Client: My target is bacterial inosine-5'-monophosphate dehydrogenase, an enzyme of guanine nucleotide synthesis, possibly just one domain of it.

Target sequence: MYVGLKMLKDFHPVTPATPLSEARKILEKEEYWMLLVTEGERLAGYVRHEDLAAALPSLVSTLERHEANYLISKLTVGMVMRRDITTVPPEMEIEQAAQIMHDKNLAGLGVVDEKGRLVGYINRTVMLEVLVEEMGLALGGSRLVFEVEDRAGVILDAAGVIAAHGASILSTSTFFHNGRRMVILRVNALDDAPIRADLEAKGYRLESAADFRREWAEGA

Starting binder, a 64-residue minibinder: HSSHYSEEEIEELEEKAEKLAEKAIKAMAKAIRTGTPDAYKKFKKAFKKYNKQYRILKEAKKNN

Predicted structure:
């Protein structure tokens, strides 16, 4: 999955001269976590929703709010915007972009092409959508979770069992937990009991929500 | 007598209010951009000065 496939293209950048009150309305209306700021076609900076939502209400008392309204009306995006903007190219893999956002605690990324033009952006909502899509949640079926020793052929063997039951794999993921290979498969089977039985016979340790709940209640 | 202001005095009050507004606006922008307690305190001080001057100007215009 590439950044360019999931990036938002229908965005409305503002300019440094844009009144801050207008920028706040855009962020609230569109539920954006970040608003991009351009000078011409160049990406100049950004404003975060939390900067406006938290900062403006806390600056004045209720008794002084009328007197402060004139001053607030004179603020522009350029006066408050952040200039330390992080960008990625559209051909970057989405998981790499997610890692950048995580490691730097960013609400979003600007997407620029090889000519330096702003072509899109990615926010945290897009990353959640990618997770849901890659896990195949909307496709339904049954979710199998198992632990196995890390060795070649683990997925091949599991796929063989699933195919033998006339089912197909809708999504797959693997990761390590405590030095063991964890595998998550989503399969298009209404009754997965025969599949589970055959996987267990091959030495796969299947995990269930009930097993986790019991361990959680005992280890809390 | 003491409640009336010349045109020149009104202009001086207006210029002072405008300069204090500019300082308060800059301090507000810095407080939003940085979010630090120090920037907040500087804004509150600048706002107090502006608000006091604004009320002086408003009273002067009302009495003329």
């Amino acid at each position: 999955m590439y950044v360019g496939l999931k990036m938002l293209k229908d965005f409305h950048p503002v300019t440094p001269a844009t009144p801050l009150s207008e920028a706040r309305k855009i962020l609230e209306k569109e539920e954006y976590w970040m608003l991009l700021v351009t000078e011409g076609e160049r990406l100049a900076g950004y404003v975060r929703h939390e900067d406006l939502a938290a900062a403006l209400p806390s600056l004045v008392s209720t008794l002084e709010r009328h007197e402060a309204n004139y001053l607030i009306s004179k603020l522009t995006v350029g006066m408050v915007m952040r200039r330390d903007i992080t960008t990625v190219p559209p051909e970057m893999e989405i998981e790499q972009a997610a890692q950048i956002m995580h490691d730097k605690n960013l609400a979003g990324l600007g997407v620029v092409d090889e000519k330096g033009r702003l072509v899109g952006y990615i926010n945290r909502t897009v990353m959640l959508e990618v997770l849901v899509e890659e896990m195949g949640l909307a496709l339904g079926g049954s979710r199998l979770v198992f632990e196995v020793e890390d060795r070649a052929g683990v997925i091949l063997d599991a796929a063989g069992v699933i195919a033998a039951h006339g089912a197909s794999i809708l999504s797959t993921s693997t990761f390590f937990h405590n030095g063991r290979r964890m595998v998550i498969l989503r399969v298009n089977a209404l009754d997965d009991a025969p599949i589970r039985a055959d996987l267990e016979a091959k030495g796969y340790r299947l995990e269930s929500a009930a097993d986790f709940r019991r361990e959680w209640a005992e280890g809390a | 007598h003491s409640s009336h202001y010349s045109e020149e005095e009104i202009e001086e009050l207006e210029e002072k209010a405008e300069k204090l507004a500019e300082k308060a606006i800059k301090a507000m922008a810095k407080a939003i951009r940085t979010g630090t307690p120090d920037a907040y305190k500087k804004f509150k001080k600048a706002f107090k000065k502006y608000n006091k001057q604004y009320r002086i100007l408003k009273e002067a215009k009302k009495n003329n």

Where does it sit?

Consultant: Its two helices lie against a largely helical stretch of the target, including hydrophobic L56, L59, L71, M79 and V80 and charged E67 and K74. All structures and outcomes here are computed, not measured. Each design is compared with the baseline, the best so far.

Client: Binder I25, in helix 1, touches target L71, K74 and M79. Is I25L an upgrade?

Consultant: No, a predicted downgrade. Leucine keeps those neighbours and adds target L75, so the contacts don't explain the loss. Isoleucine's shape may simply fit better.

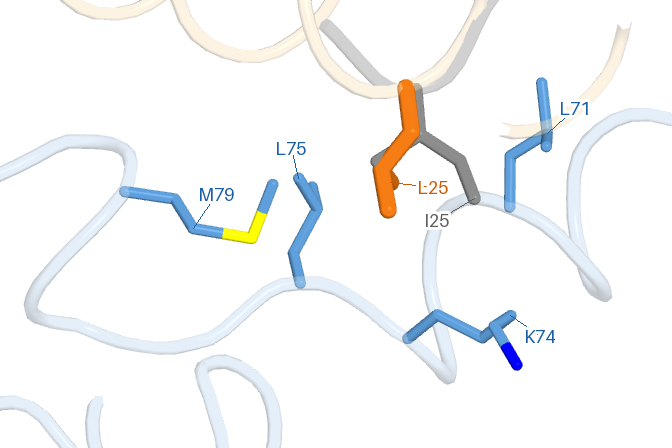
I25L beside target L71, K74, L75 and M79, with the old side chain gray, the new one orange and target residues blue. Each close-up shows one of several predicted models, with close polar atoms joined by dashes; the discussion ignores those that don't recur across predictions.

Client: Binder I32, also in helix 1, rests against target L56, L59 and V80. How does I32V compare with the baseline?

Consultant: It probably underperforms. Valine retains only V80, suggesting that a side chain one carbon shorter fills this space less well.

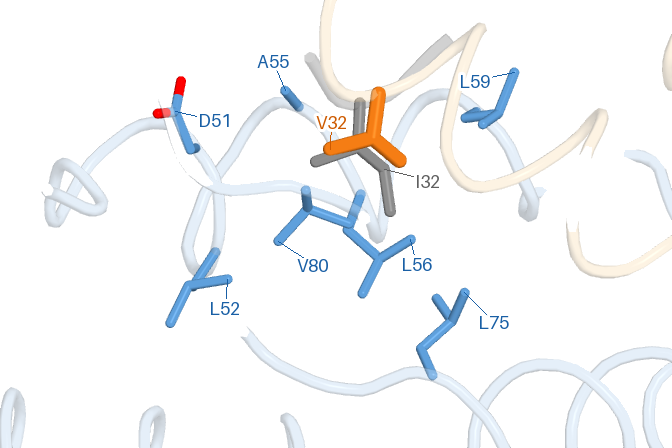
I32V with target L56, L59 and V80.

Client: Nearby, binder A29 touches target M79. Does A29G leave binding intact?

Consultant: No, it is predicted to impair binding. Glycine only grazes target L75, M79 and V80, though binder R33 gains target M81. Removing the methyl group likely costs both packing and helix stability.

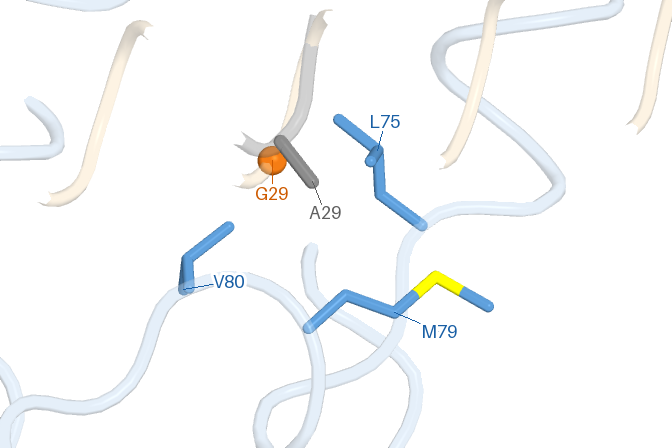
A29G with target L75, M79 and V80.

Client: Back at binder I32, among target L56, L59 and V80, is the I32H version a better binder?

Consultant: No, it is predicted to be far poorer. No reliable bound arrangement emerges, so its contacts are unknown. A polar ring plausibly suits these hydrophobic neighbours badly.

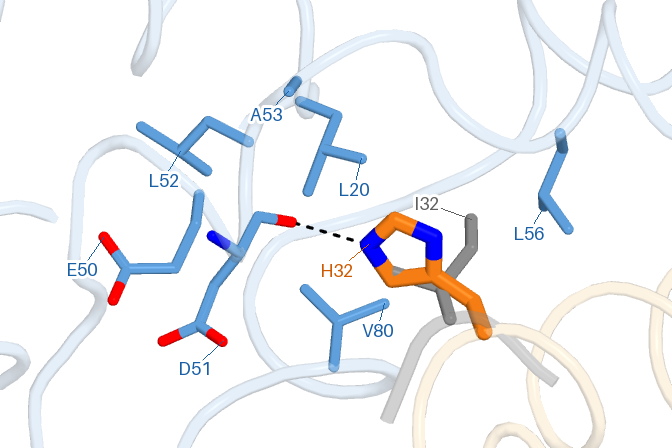
I32H with target D51, L52, L56 and V80.

Client: Binder A31, in helix 1, meets target L59. Is A31V an upgrade?

Consultant: No, a computed downgrade. Valine still touches L59, and binder M28 gains target L59 and L63. But binder I32, Y40 and F47 lose target L56, L59 and E67 respectively, so the added bulk seems to shift the interface.

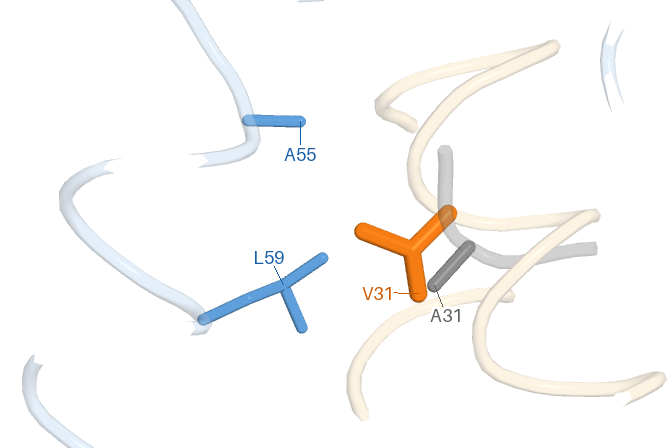
A31V with target A55 and L59.

Client: Binder I32 touches target L56, L59 and V80, while F43 in helix 2 touches target L59 and V60. Evaluate I32Y/F43Y.

Consultant: It probably underperforms the baseline. Y32 reaches target L20, L52, A54, L56, L75 and V80 and hydrogen-bonds to R24. Y43 touches target L56 and L59, bonding to the backbone of L56. These contacts may come at the cost of strain or buried polar groups, but neither substitution can be blamed alone.

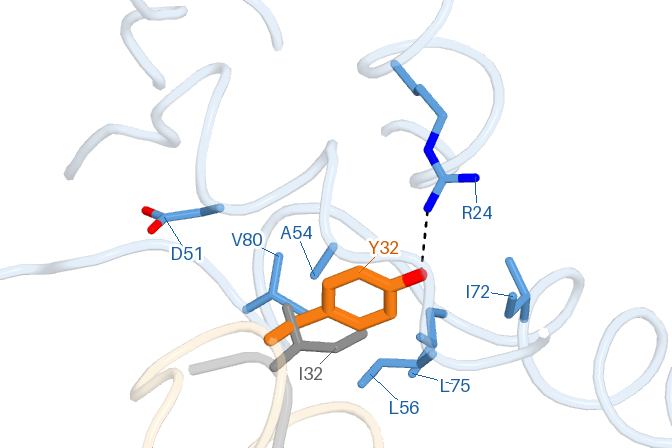
I32Y with target R24, A54, L56, L75 and V80.

Client: Binder M28, in helix 1, nestles against target L71, I72 and L75. Does binding survive M28Y?

Consultant: It is predicted to suffer severely, and the binder cannot be placed with confidence. A rigid ring with a hydroxyl probably cannot fit where flexible methionine does.

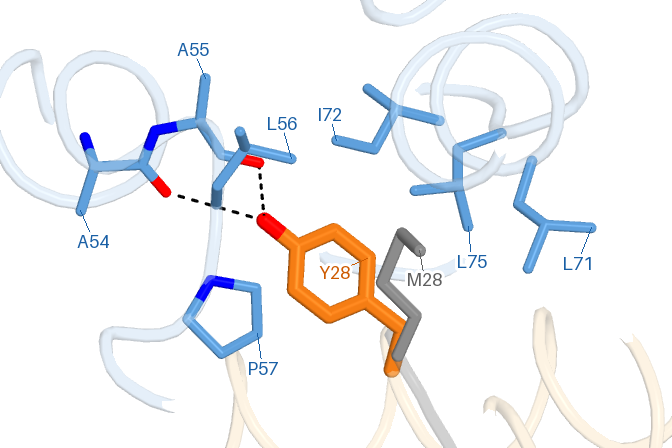
M28Y with target L71, I72 and L75.

Client: In helix 2, binder Y40 touches target L59 and hydrogen-bonds to the backbone of S58. Does Y40K make a better binder?

Consultant: Yes, it is the better binder in the predictions and becomes the baseline. Lysine keeps L59 without the hydrogen bond, and binder I32 loses L59. The contacts don't explain the gain, but that bond appears dispensable.

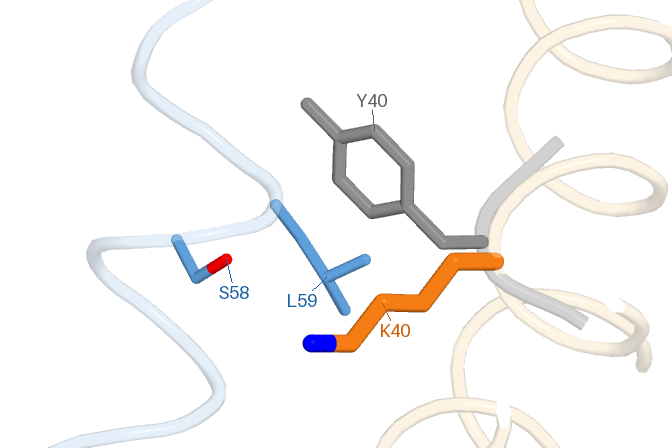
Y40K with target S58 and L59.

Client: In this baseline's helix 2, K44 has no consistent target partner and N51 touches target E67. Is K44Y/N51S an upgrade?

Consultant: Yes, a predicted upgrade, and both substitutions carry forward. Y44 lies against target L59 and L63 and hydrogen-bonds to the backbone of L59. S51 hydrogen-bonds to E67, while binder I32 loses a contact with target D51. Either substitution, or both, could supply the gain.

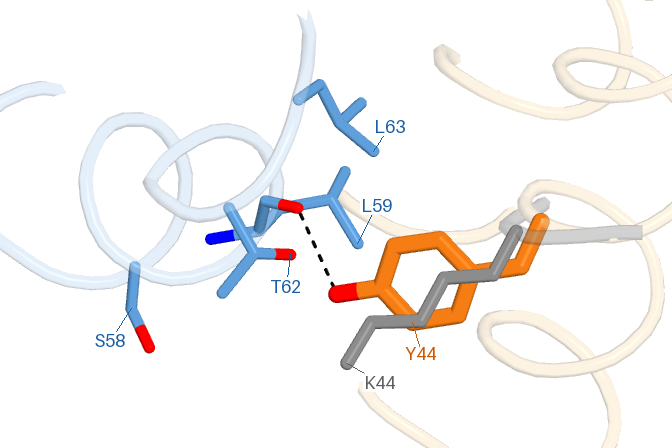
K44Y with target S58, L59, T62 and L63.

Client: Given those contacts of binder Y44 with target L59 and L63, how does Y44H compare?

Consultant: It probably matches the baseline, which keeps Y44. Histidine preserves the backbone bond and the L63 contact but gives up packing against L59. Binder R55 also gains a salt bridge to target E64. Either ring seems adequate here.

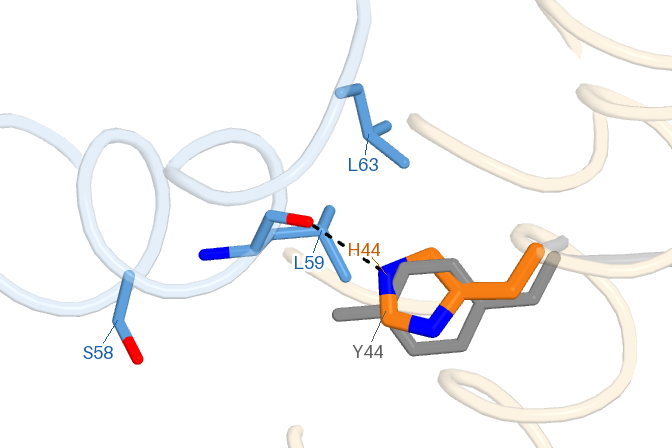
Y44H with target S58, L59 and L63.

Client: Binder Y50, in helix 2, leans on target L71. Does Y50I leave binding intact?

Consultant: No, modelled binding weakens. Isoleucine makes no lasting target contact, presumably because it lacks tyrosine's reach.

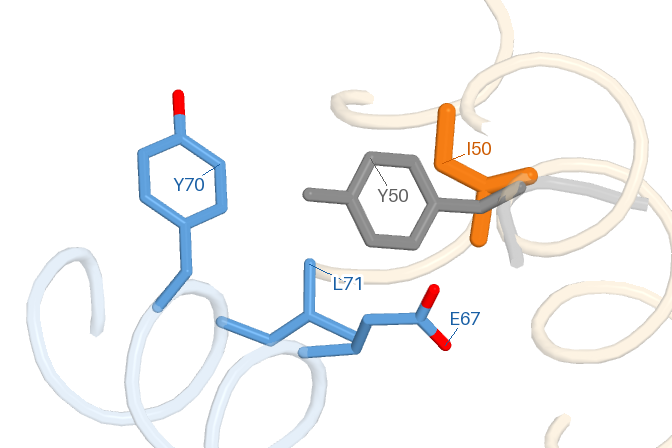
Y50I with target E67, Y70 and L71.

Client: A helical turn away, binder F47 touches target L63, E67, A68 and L71. Is the F47Y version a better binder?

Consultant: Yes, it is predicted to be better, and Y47 joins the baseline. The ring keeps all but A68 and adds hydrogen bonds to target E67 and the backbone of E64. Binder F43 gains target L71 and Y50 gains E67, while I32 loses L56. The hydroxyl likely pays off because polar partners border this hydrophobic patch.

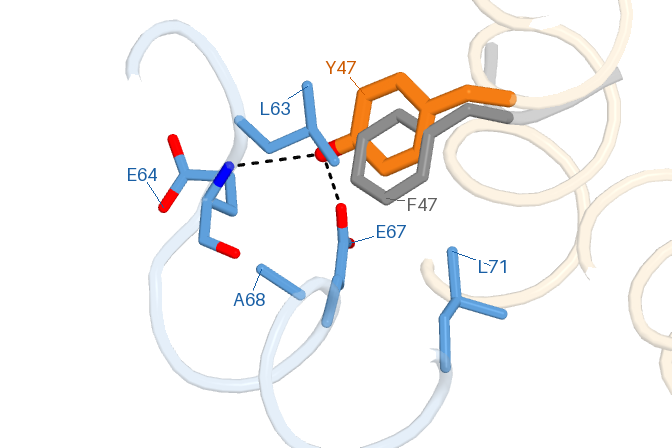
F47Y with target L63, E64, E67, A68 and L71.

Client: Binder A24, in helix 1, sits against target L71. Is A24E an upgrade?

Consultant: No, a large predicted downgrade. Glutamate still touches L71, but binder I25, M28 and F43 lose target L71, I72 and L63 respectively, although I32 regains L56. A larger, charged side chain probably disrupts this hydrophobic cluster.

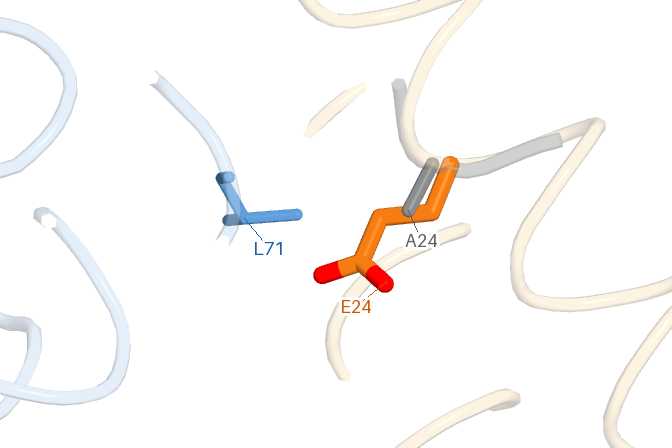
A24E with target L71.

Client: Binder R55, in helix 2, forms a salt bridge with target E67. Evaluate R55K.

Consultant: It probably matches the baseline, so R55 stays. Lysine only brushes E67, suggesting that the bridge adds little, perhaps because binder Y47 and S51 already engage that residue.

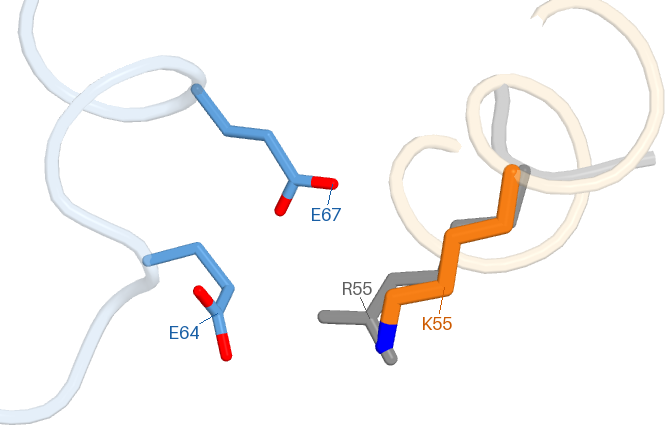
R55K with target E64 and E67.

Client: Next door, binder Y54 also touches target E67. Does Y54Q leave binding intact?

Consultant: Yes, predicted binding is essentially untouched, and the baseline keeps Y54. Glutamine hardly reaches E67, while binder I32 regains target L56. The ring seems optional here.

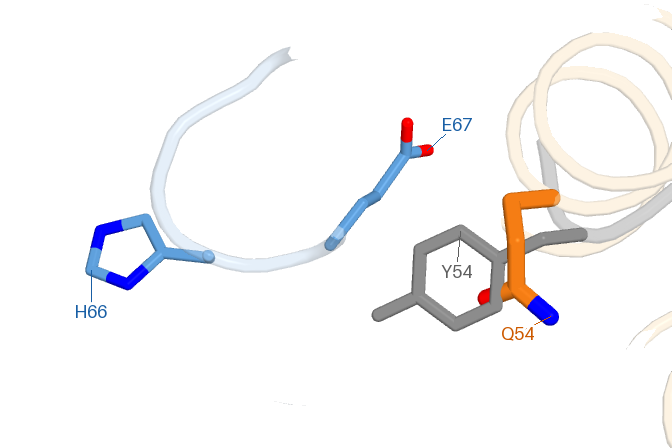
Y54Q with target H66 and E67.

Client: Which design is best overall?

Consultant: The one carrying Y40K/K44Y/N51S/F47Y. It is predicted to bind far better than the start, with a confidently modelled interface.

Final binder: HSSHYSEEEIEELEEKAEKLAEKAIKAMAKAIRTGTPDAKKKFYKAYKKYSKQYRILKEAKKNN

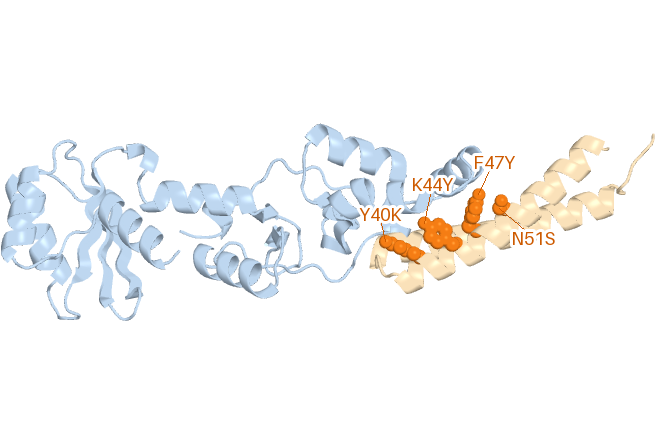
The final complex, with the target pale blue, the binder pale orange and side chains that differ from the start as orange spheres.

Client: What does this target want from a binder?

Consultant: The predictions favor closely fitted hydrophobic side chains on helix 1: small alanines at 24, 29 and 31, isoleucines at 25 and 32, and methionine at 28. These cover target L59, L71, I72, L75, M79 and V80.

On helix 2, they favor tyrosine at 47, for packing plus hydrogen bonds to target E64 and E67, and tyrosine at 50 to reach L71. Lysine is preferred to tyrosine at 40. Y44 and S51 are favored as a pair, with histidine comparable at 44, while 54 and 55 tolerate the substitutions tried.

They argue most strongly against glutamate at binder position 24, tyrosine at 28 and histidine at 32. Also avoid trimming 29, 32 or 50, enlarging 31, or swapping in leucine at 25: even modest changes of shape there lower predicted binding.